# Shaping a minibinder against a bacterial disulfide oxidoreductase

A tryptophan on a surface loop is the landmark of this site on a bacterial disulfide oxidoreductase. Acidic residues lie nearby, and another loop carries a pair of cysteines.

The target sequence: MRRTEDGKLEVFVYGTGIICASCVNAPSSEETASWLQSLFNRKYGEQIHVRYIDFQKPTNEEEKAFARRMMLEDLWYPVVLIEDEIVTEGNPNLKKIFKKLDQLGIKPIEDE

The starting binder, a helical protein of 79 residues: PPEERAEYMRNLVEIYQVLQHLFAEDGRSPEDYRRVMKGLTEEDYRELMRIQREYNRTGDRERYMREMKAFMDRKLREQ

In silico complex, binder last:
Amino acid sequence: MRRTEDGKLEVFVYGTGIICASCVNAPSSEETASWLQSLFNRKYGEQIHVRYIDFQKPTNEEEKAFARRMMLEDLWYPVVLIEDEIVTEGNPNLKKIFKKLDQLGIKPIEDE
Amino acid sequence: PPEERAEYMRNLVEIYQVLQHLFAEDGRSPEDYRRVMKGLTEEDYRELMRIQREYNRTGDRERYMREMKAFMDRKLREQ
């Protein structure tokens, strides 16, 4: 399981820093990643860290490889990866994300 | 030339974002988007780049979005 040094599950969001000025009311990829982090903090506490990656500025070989895949396979940004699996493309599908987290044993903090 | 390649790539990514946005507004899935994009020809990419470069010159957002939507609608009909 991909984890930070302090044991948090890493959720990767690949997107672009290029702003679509003509896409009215659409959040940027980075804004989407930030919003997901806030949502995960509320629902799961400190169990999950969202890492945002600009696919045009990859920092290692793994990020370079996925950036190439995004272009070759015409993936729809932003792309959410959990455990090396594409879970959602575009506007995040929270049902799919929560299902994947449940399958990994990541439990919400108590709902009481 | 490196500078021309960088400009081309920047334009291309903006085109992708606009098309993805328009596909989303049309209720299309990422799978529909990929199917259309897989079928694009060199002529199609030249047309998209022409539309983008005209927008870069003029700033005419309304014309840009209209032409990009017309492109999407045409390609969807060709499926």
């Amino acid at each position: 399981m991909r984890r930070t040094e302090d044991g948090k599950l890493e959720v990767f969001v690949y997107g672009t820093g290029i702003i679509c000025a003509s896409c009215v009311n659409a959040p940027s990829s980075e804004e989407t990643a930030s919003w997901l982090q806030s949502l995960f903090n509320r629902k799961y506490g400190e169990q999950i860290h969202v890492r945002y990656i600009d696919f045009q500025k990859p920092t290692n070989e793994e990020e370079k490889a996925f950036a190439r895949r995004m272009m070759l396979e015409d993936l729809w940004y932003p792309v959410v990866l959990i455990e090396d699996e594409i879970v959602t493309e575009g506007n995040p599908n929270l049902k799919k994300i929560f299902k994947k987290l449940d399958q990994l044993g990541i439990k919400p903090i108590e709902d009481e | 030339p490196p500078e021309e390649r960088a400009e081309y790539m920047r334009n291309l990514v903006e085109i992708y974002q606009v098309l993805q946005h328009l596909f989303a507004e049309d209720g299309r899935s990422p799978e529909d988007y990929r199917r259309v994009m897989k079928g694009l020809t060199e002529e199609d990419y030249r047309e998209l780049m022409r539309i983008q470069r005209e927008y870069n010159r003029t700033g005419d957002r309304e014309r840009y979005m209209r032409e990009m939507k017309a492109f999407m609608d045409r390609k969807l009909r060709e499926q």

Every structure and outcome here reflects how a prediction model sees the interface, and none comes from an experiment. Swaps are always made in the binder, and each variant is compared with the reference, the best design so far.

## The acidic patch and the cysteine loop

What happens with glutamine in place of Arg34, a helix 2 residue that touches target Glu73 and Asp74 and forms a salt bridge with Glu89? Predicted affinity is far lower. The model cannot place the binder reliably, possibly because this acidic patch needs a positive partner.

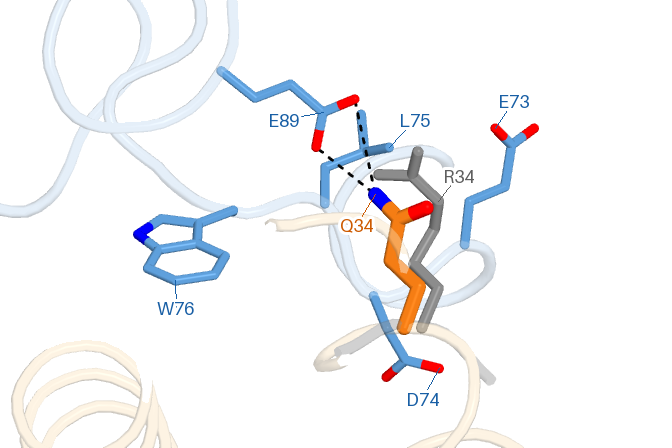
Glutamine in place of Arg34, with the old side chain gray, the new one orange, and target residues, including Glu73, Asp74 and Glu89, blue. Dashes in these pictures mark polar contacts in a single prediction; the discussion ignores those that don't recur across predictions.

In helix 1, Val13 rests against target Thr16, Ile18 and Phe55, and Phe23 against target Trp76. How do methionine in place of Val13 and tryptophan in place of Phe23 fare? The variant is predicted to bind much worse. No dependable pose emerges; either larger side chain might crowd the interface.

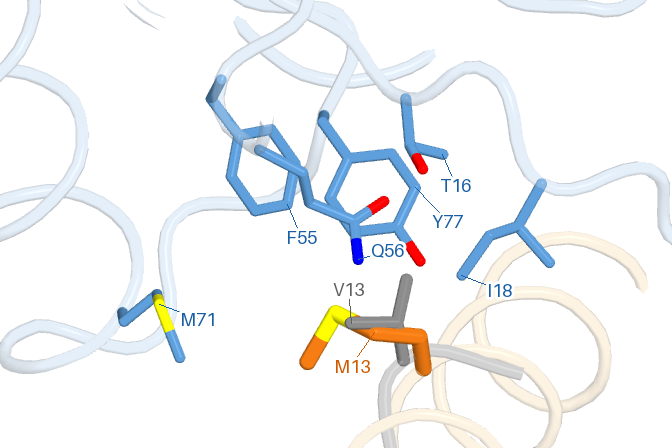
Methionine in place of Val13, with target Thr16, Ile18 and Phe55.

What about aspartate in place of Glu14, which grazes target Ile18 from helix 1? It underperforms badly in silico. Aspartate still grazes Ile18, and binder Val13 gains a backbone hydrogen bond to target Tyr77, so the contacts leave the loss unexplained.

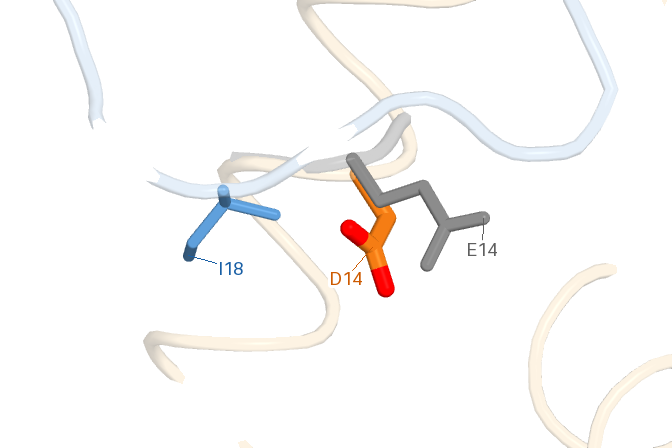
Aspartate in place of Glu14, with target Ile18.

Loop residue Ser29 brushes target Trp76, while Tyr55 in helix 3 hydrogen-bonds to target Ser22. What follows from threonine in place of Ser29 and methionine in place of Tyr55? Predicted affinity is higher, and this variant becomes the reference. Threonine keeps the faint contact, and methionine only skims Ser22. That hydrogen bond seems dispensable, though neither swap can claim the gain alone.

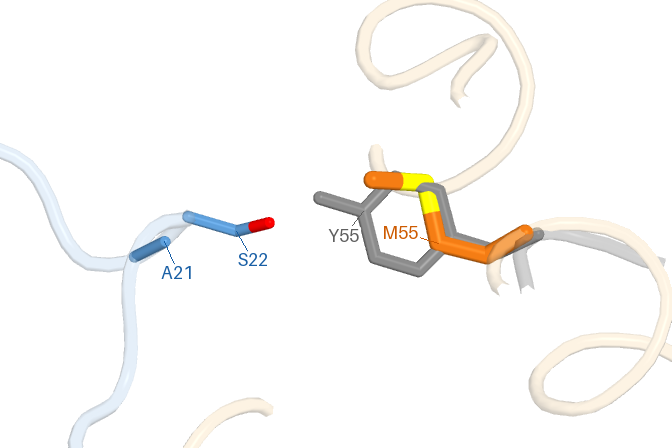
Methionine in place of Tyr55, with target Ala21 and Ser22.

His21 in helix 1 lies against target Cys23, and Pro30 in helix 2 against target Trp76 and Glu89. How does the model judge tyrosine in place of His21 with alanine in place of Pro30? It finds the variant less likely to bind. Tyrosine keeps Cys23, reaches target Ala26 and hydrogen-bonds to the backbone of target Val24, while alanine retains proline's partners. Losing proline's rigidity may outweigh the added contacts, but either swap could be responsible.

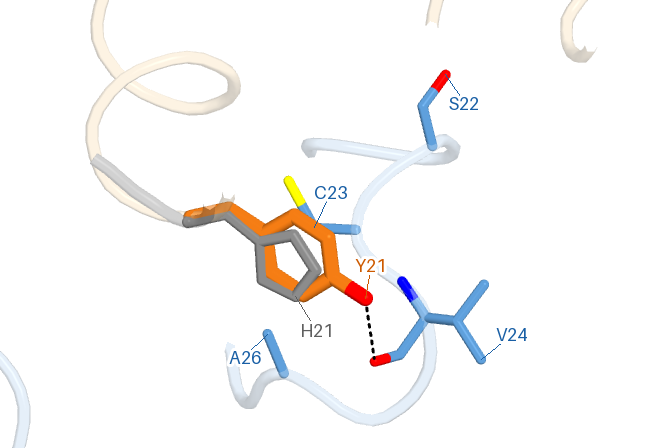
Tyrosine in place of His21, with target Cys23, Val24 and Ala26.

In helix 1, Arg5 has no lasting target contact, and Tyr16 leans on target Met71 and Tyr77. What do proline in place of Arg5 and lysine in place of Tyr16 bring? The pair outperforms the reference in silico, and both swaps carry forward. Lysine keeps Met71 and forms a salt bridge with target Asp74. Binder Leu12 and Val13 now meet Met71, and Val13 reaches target Gln56, while binder Gln17 loses target Thr16. Charge pairing is a plausible cause, although the proline may contribute.

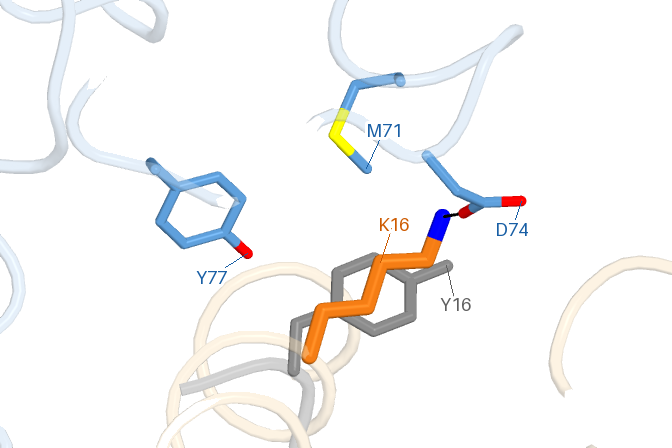
Lysine in place of Tyr16, with target Met71, Asp74 and Tyr77.

Pro30 touches target Trp76 and Glu89, and Arg34 spans the acidic patch. What comes of histidine in place of Pro30 and tyrosine in place of Arg34? Together they are expected to hurt binding. Histidine keeps both neighbors, but tyrosine offers only a hydrogen bond to Glu89, probably a poor substitute for the salt bridge. The two effects cannot be separated.

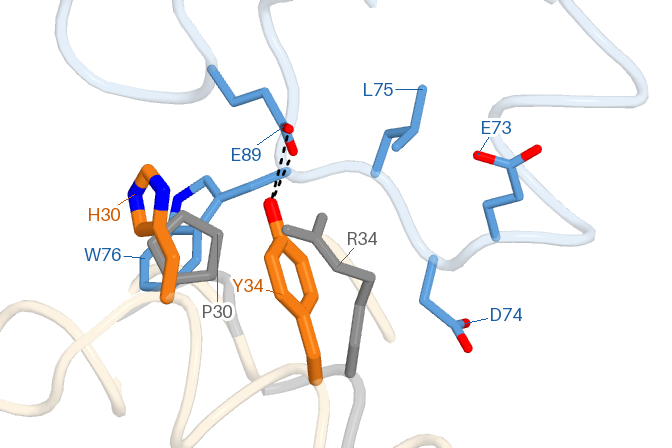
Tyrosine in place of Arg34 and histidine in place of Pro30, with target Asp74, Trp76 and Glu89.

And asparagine in place of Arg34, the partner of target Glu73, Asp74 and Glu89? Predicted affinity is much lower. The short, neutral side chain scarcely reaches Glu73 and Asp74 and loses Glu89. With glutamine and tyrosine, this suggests that the position needs arginine's combination of reach and charge.

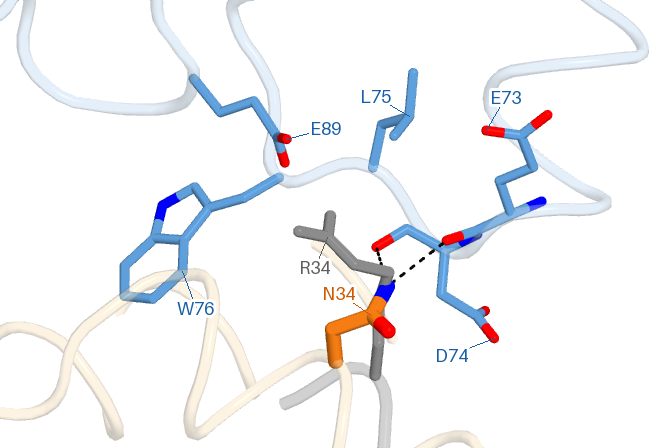
Asparagine in place of Arg34, with target Glu73, Asp74 and Glu89.

Arg10 in helix 1 rests on target Ile18, and Arg61 in helix 4 hydrogen-bonds to target Ser22. What results from lysine in place of Arg10 and leucine in place of Arg61? Predicted binding is about the same, so the reference stays. Lysine brushes target Ile18 and Gln56, and leucine sits against Ser22. Neither arginine appears essential.

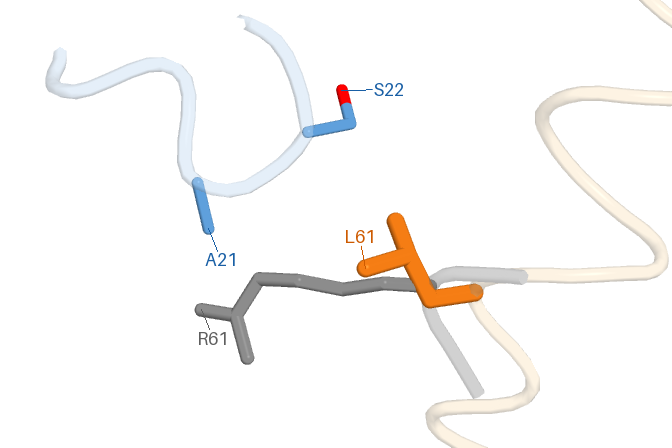
Leucine in place of Arg61, with target Ala21 and Ser22.

## Around the tryptophan loop

Asp26 in helix 1 has no regular partner, whereas Pro30 meets target Trp76 and Glu89. How do glutamate in place of Asp26 and lysine in place of Pro30 perform? By the model, this variant is far less likely to bind. Glutamate stays unengaged, lysine keeps proline's neighbors, and binder Arg34 gains a hydrogen bond to the backbone of target Asp74. However, binder Val13 and Gln20 lose their packing against target Tyr77, and Val13 its backbone bond there, suggesting that helix 1 shifts.

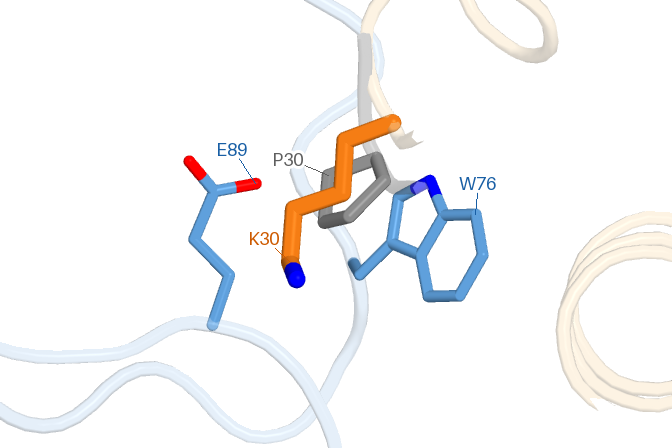
Lysine in place of Pro30, with target Trp76 and Glu89.

Gln20 in helix 1 hydrogen-bonds to the target backbone at Leu75 and Tyr77 and nestles against Trp76 and Tyr77; binder Thr29 grazes Trp76. What happens with asparagine in place of Gln20 and tyrosine in place of Thr29? The variant underperforms severely in silico. Asparagine retains only Trp76, which tyrosine merely skims. Binder Gln17 regains target Thr16, and binder Glu14 loses target Ile18. Likely the amide, one carbon shorter, cannot reach the backbone, though tyrosine may share the blame.

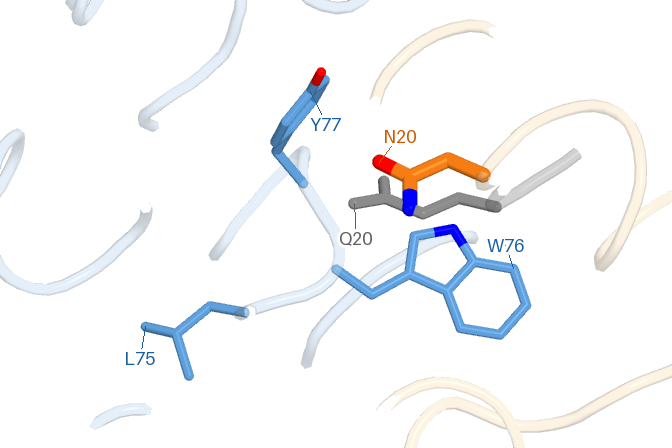
Asparagine in place of Gln20, with target Leu75, Trp76 and Tyr77.

What of glutamate in place of Arg10, beside target Ile18, together with tryptophan in place of Gln20, which bonds to the loop's backbone? The variant is predicted to bind far worse. The model settles on no trustworthy arrangement, and either reversed charge or added bulk could be the cause.

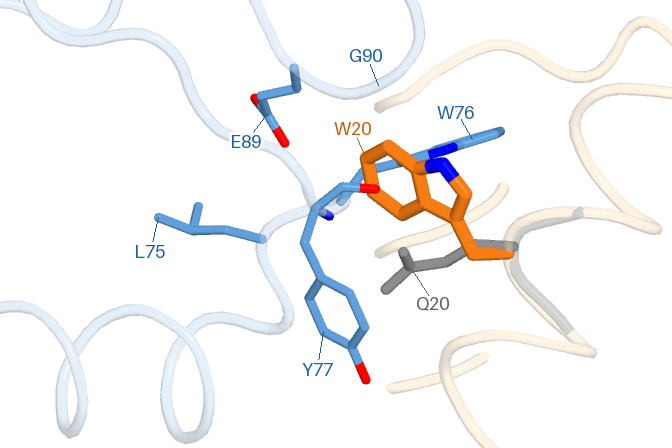
Tryptophan in place of Gln20, laid onto the earlier design's pose, with target Leu75, Trp76 and Tyr77.

How does alanine in place of Arg46, a helix 3 residue without a consistent target contact, turn out? Predicted affinity is essentially unchanged, and the swap is not kept. Alanine is equally uninvolved, which probably explains the tolerance, although binder Arg34 loses touch with target Glu73.

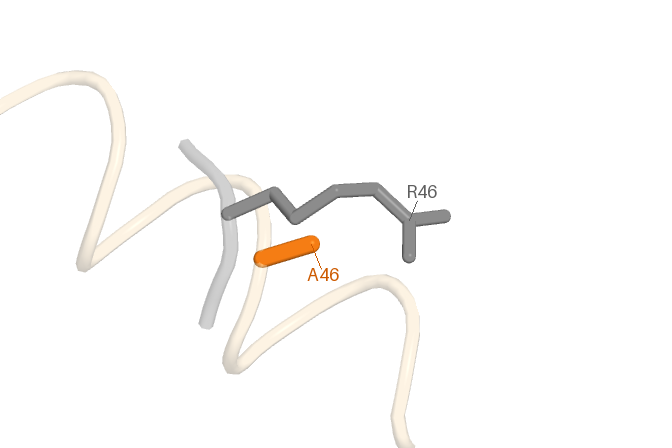
Alanine in place of Arg46, with no target residue near enough to draw.

Ala24 in helix 1 sits against target Trp76, and Met37 in helix 2 against target Asp74. What do serine in place of Ala24 and glutamate in place of Met37 do? They are expected to hurt binding greatly. Both contacts persist, but glutamate puts negative charge beside Asp74, and binder Val13 loses target Gln56, Met71 and its backbone bond to Tyr77. Repulsion is a likely reason, though serine's part is untested.

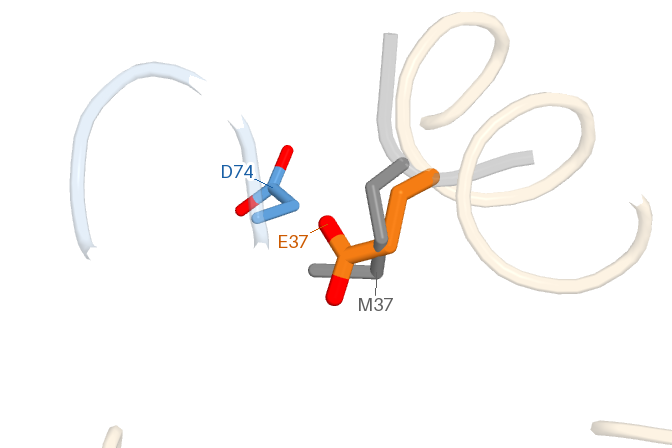
Glutamate in place of Met37, with target Asp74.

What does tryptophan in place of Gln20 do alone, where glutamine bonds to the backbone of target Leu75 and Tyr77? Predicted affinity is far lower. Again the binder has no reliable pose, so this swap suffices without a change at binder Arg10. The large ring presumably neither fits nor reproduces the amide's bonds.

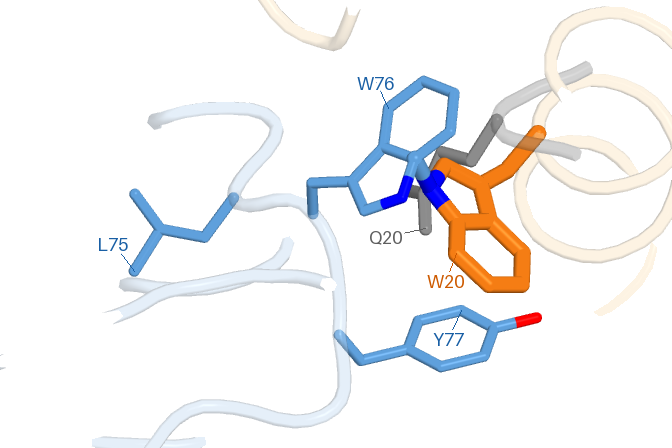
Tryptophan in place of Gln20, with target Leu75, Trp76 and Tyr77.

## Where helix 4 meets the cysteine loop

How does alanine in place of Arg61, the hydrogen-bond partner of target Ser22, compare? The variant is predicted to bind better and becomes the reference. Alanine hardly reaches Ser22, binder Gln17 loses target Cys20, and binder Arg34 loses target Glu73, so the contacts do not explain the gain. Since the leucine variant, with its accompanying swap, made little difference, small size may matter more than removing charge.

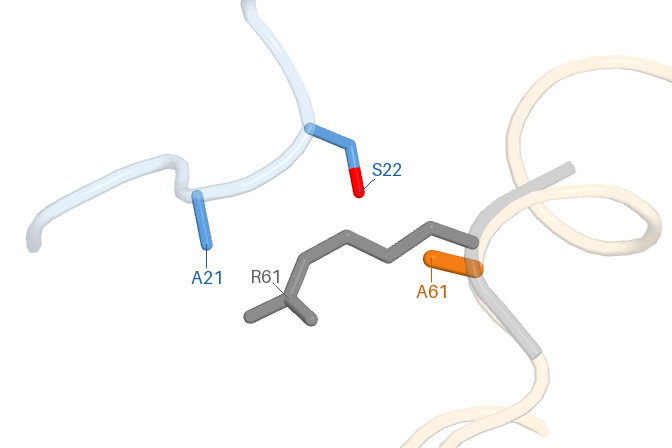
Alanine in place of Arg61, with target Ala21 and Ser22.

## The whole interface

This is the best design overall, with far higher predicted affinity than the start. It carries proline in place of Arg5, lysine in place of Tyr16, threonine in place of Ser29, methionine in place of Tyr55 and alanine in place of Arg61.

Its sequence: PPEEPAEYMRNLVEIKQVLQHLFAEDGRTPEDYRRVMKGLTEEDYRELMRIQREMNRTGDAERYMREMKAFMDRKLREQ

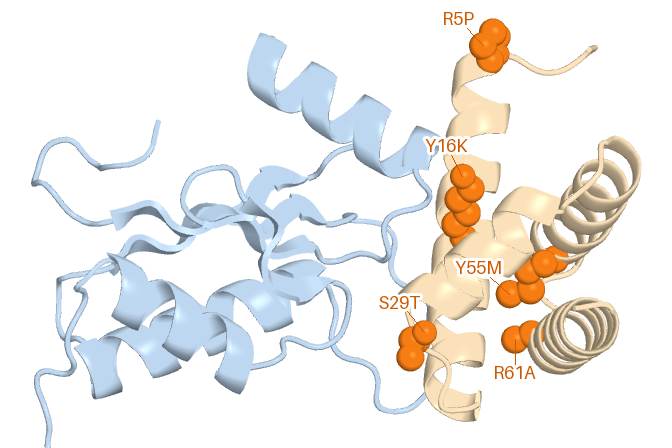
The final complex, with the target pale blue, the binder pale orange and side chains that differ from the start as orange spheres.

The predictions favor an interface carried by helices 1 and 2. In the confidently modelled complex, binder Phe23, Ala24, Pro30 and Tyr33 surround target Trp76 with largely nonpolar surfaces. Compact Val13 fits among target Ile18, Phe55, Met71 and Tyr77, while binder Met9 and Leu12 also cover Met71. Glutamines bond to the target backbone: Gln17 at Ile18, and Gln20 at Leu75 and Tyr77.

Long, positive side chains appear to suit the acidic patch, with Lys16 paired to target Asp74, Arg34 to target Glu89, and neutral Met37 alongside. Near target Ser22, the model favors a small residue at binder position 61 and needs no hydrogen bond from 55 or 61. It argues most clearly against neutral replacements for Arg34, a bulky ring at 20 and aspartate at 14. Paired swaps also counsel caution about shortening Gln20, replacing Pro30, enlarging Val13 or Phe23, and placing an acid beside target Asp74.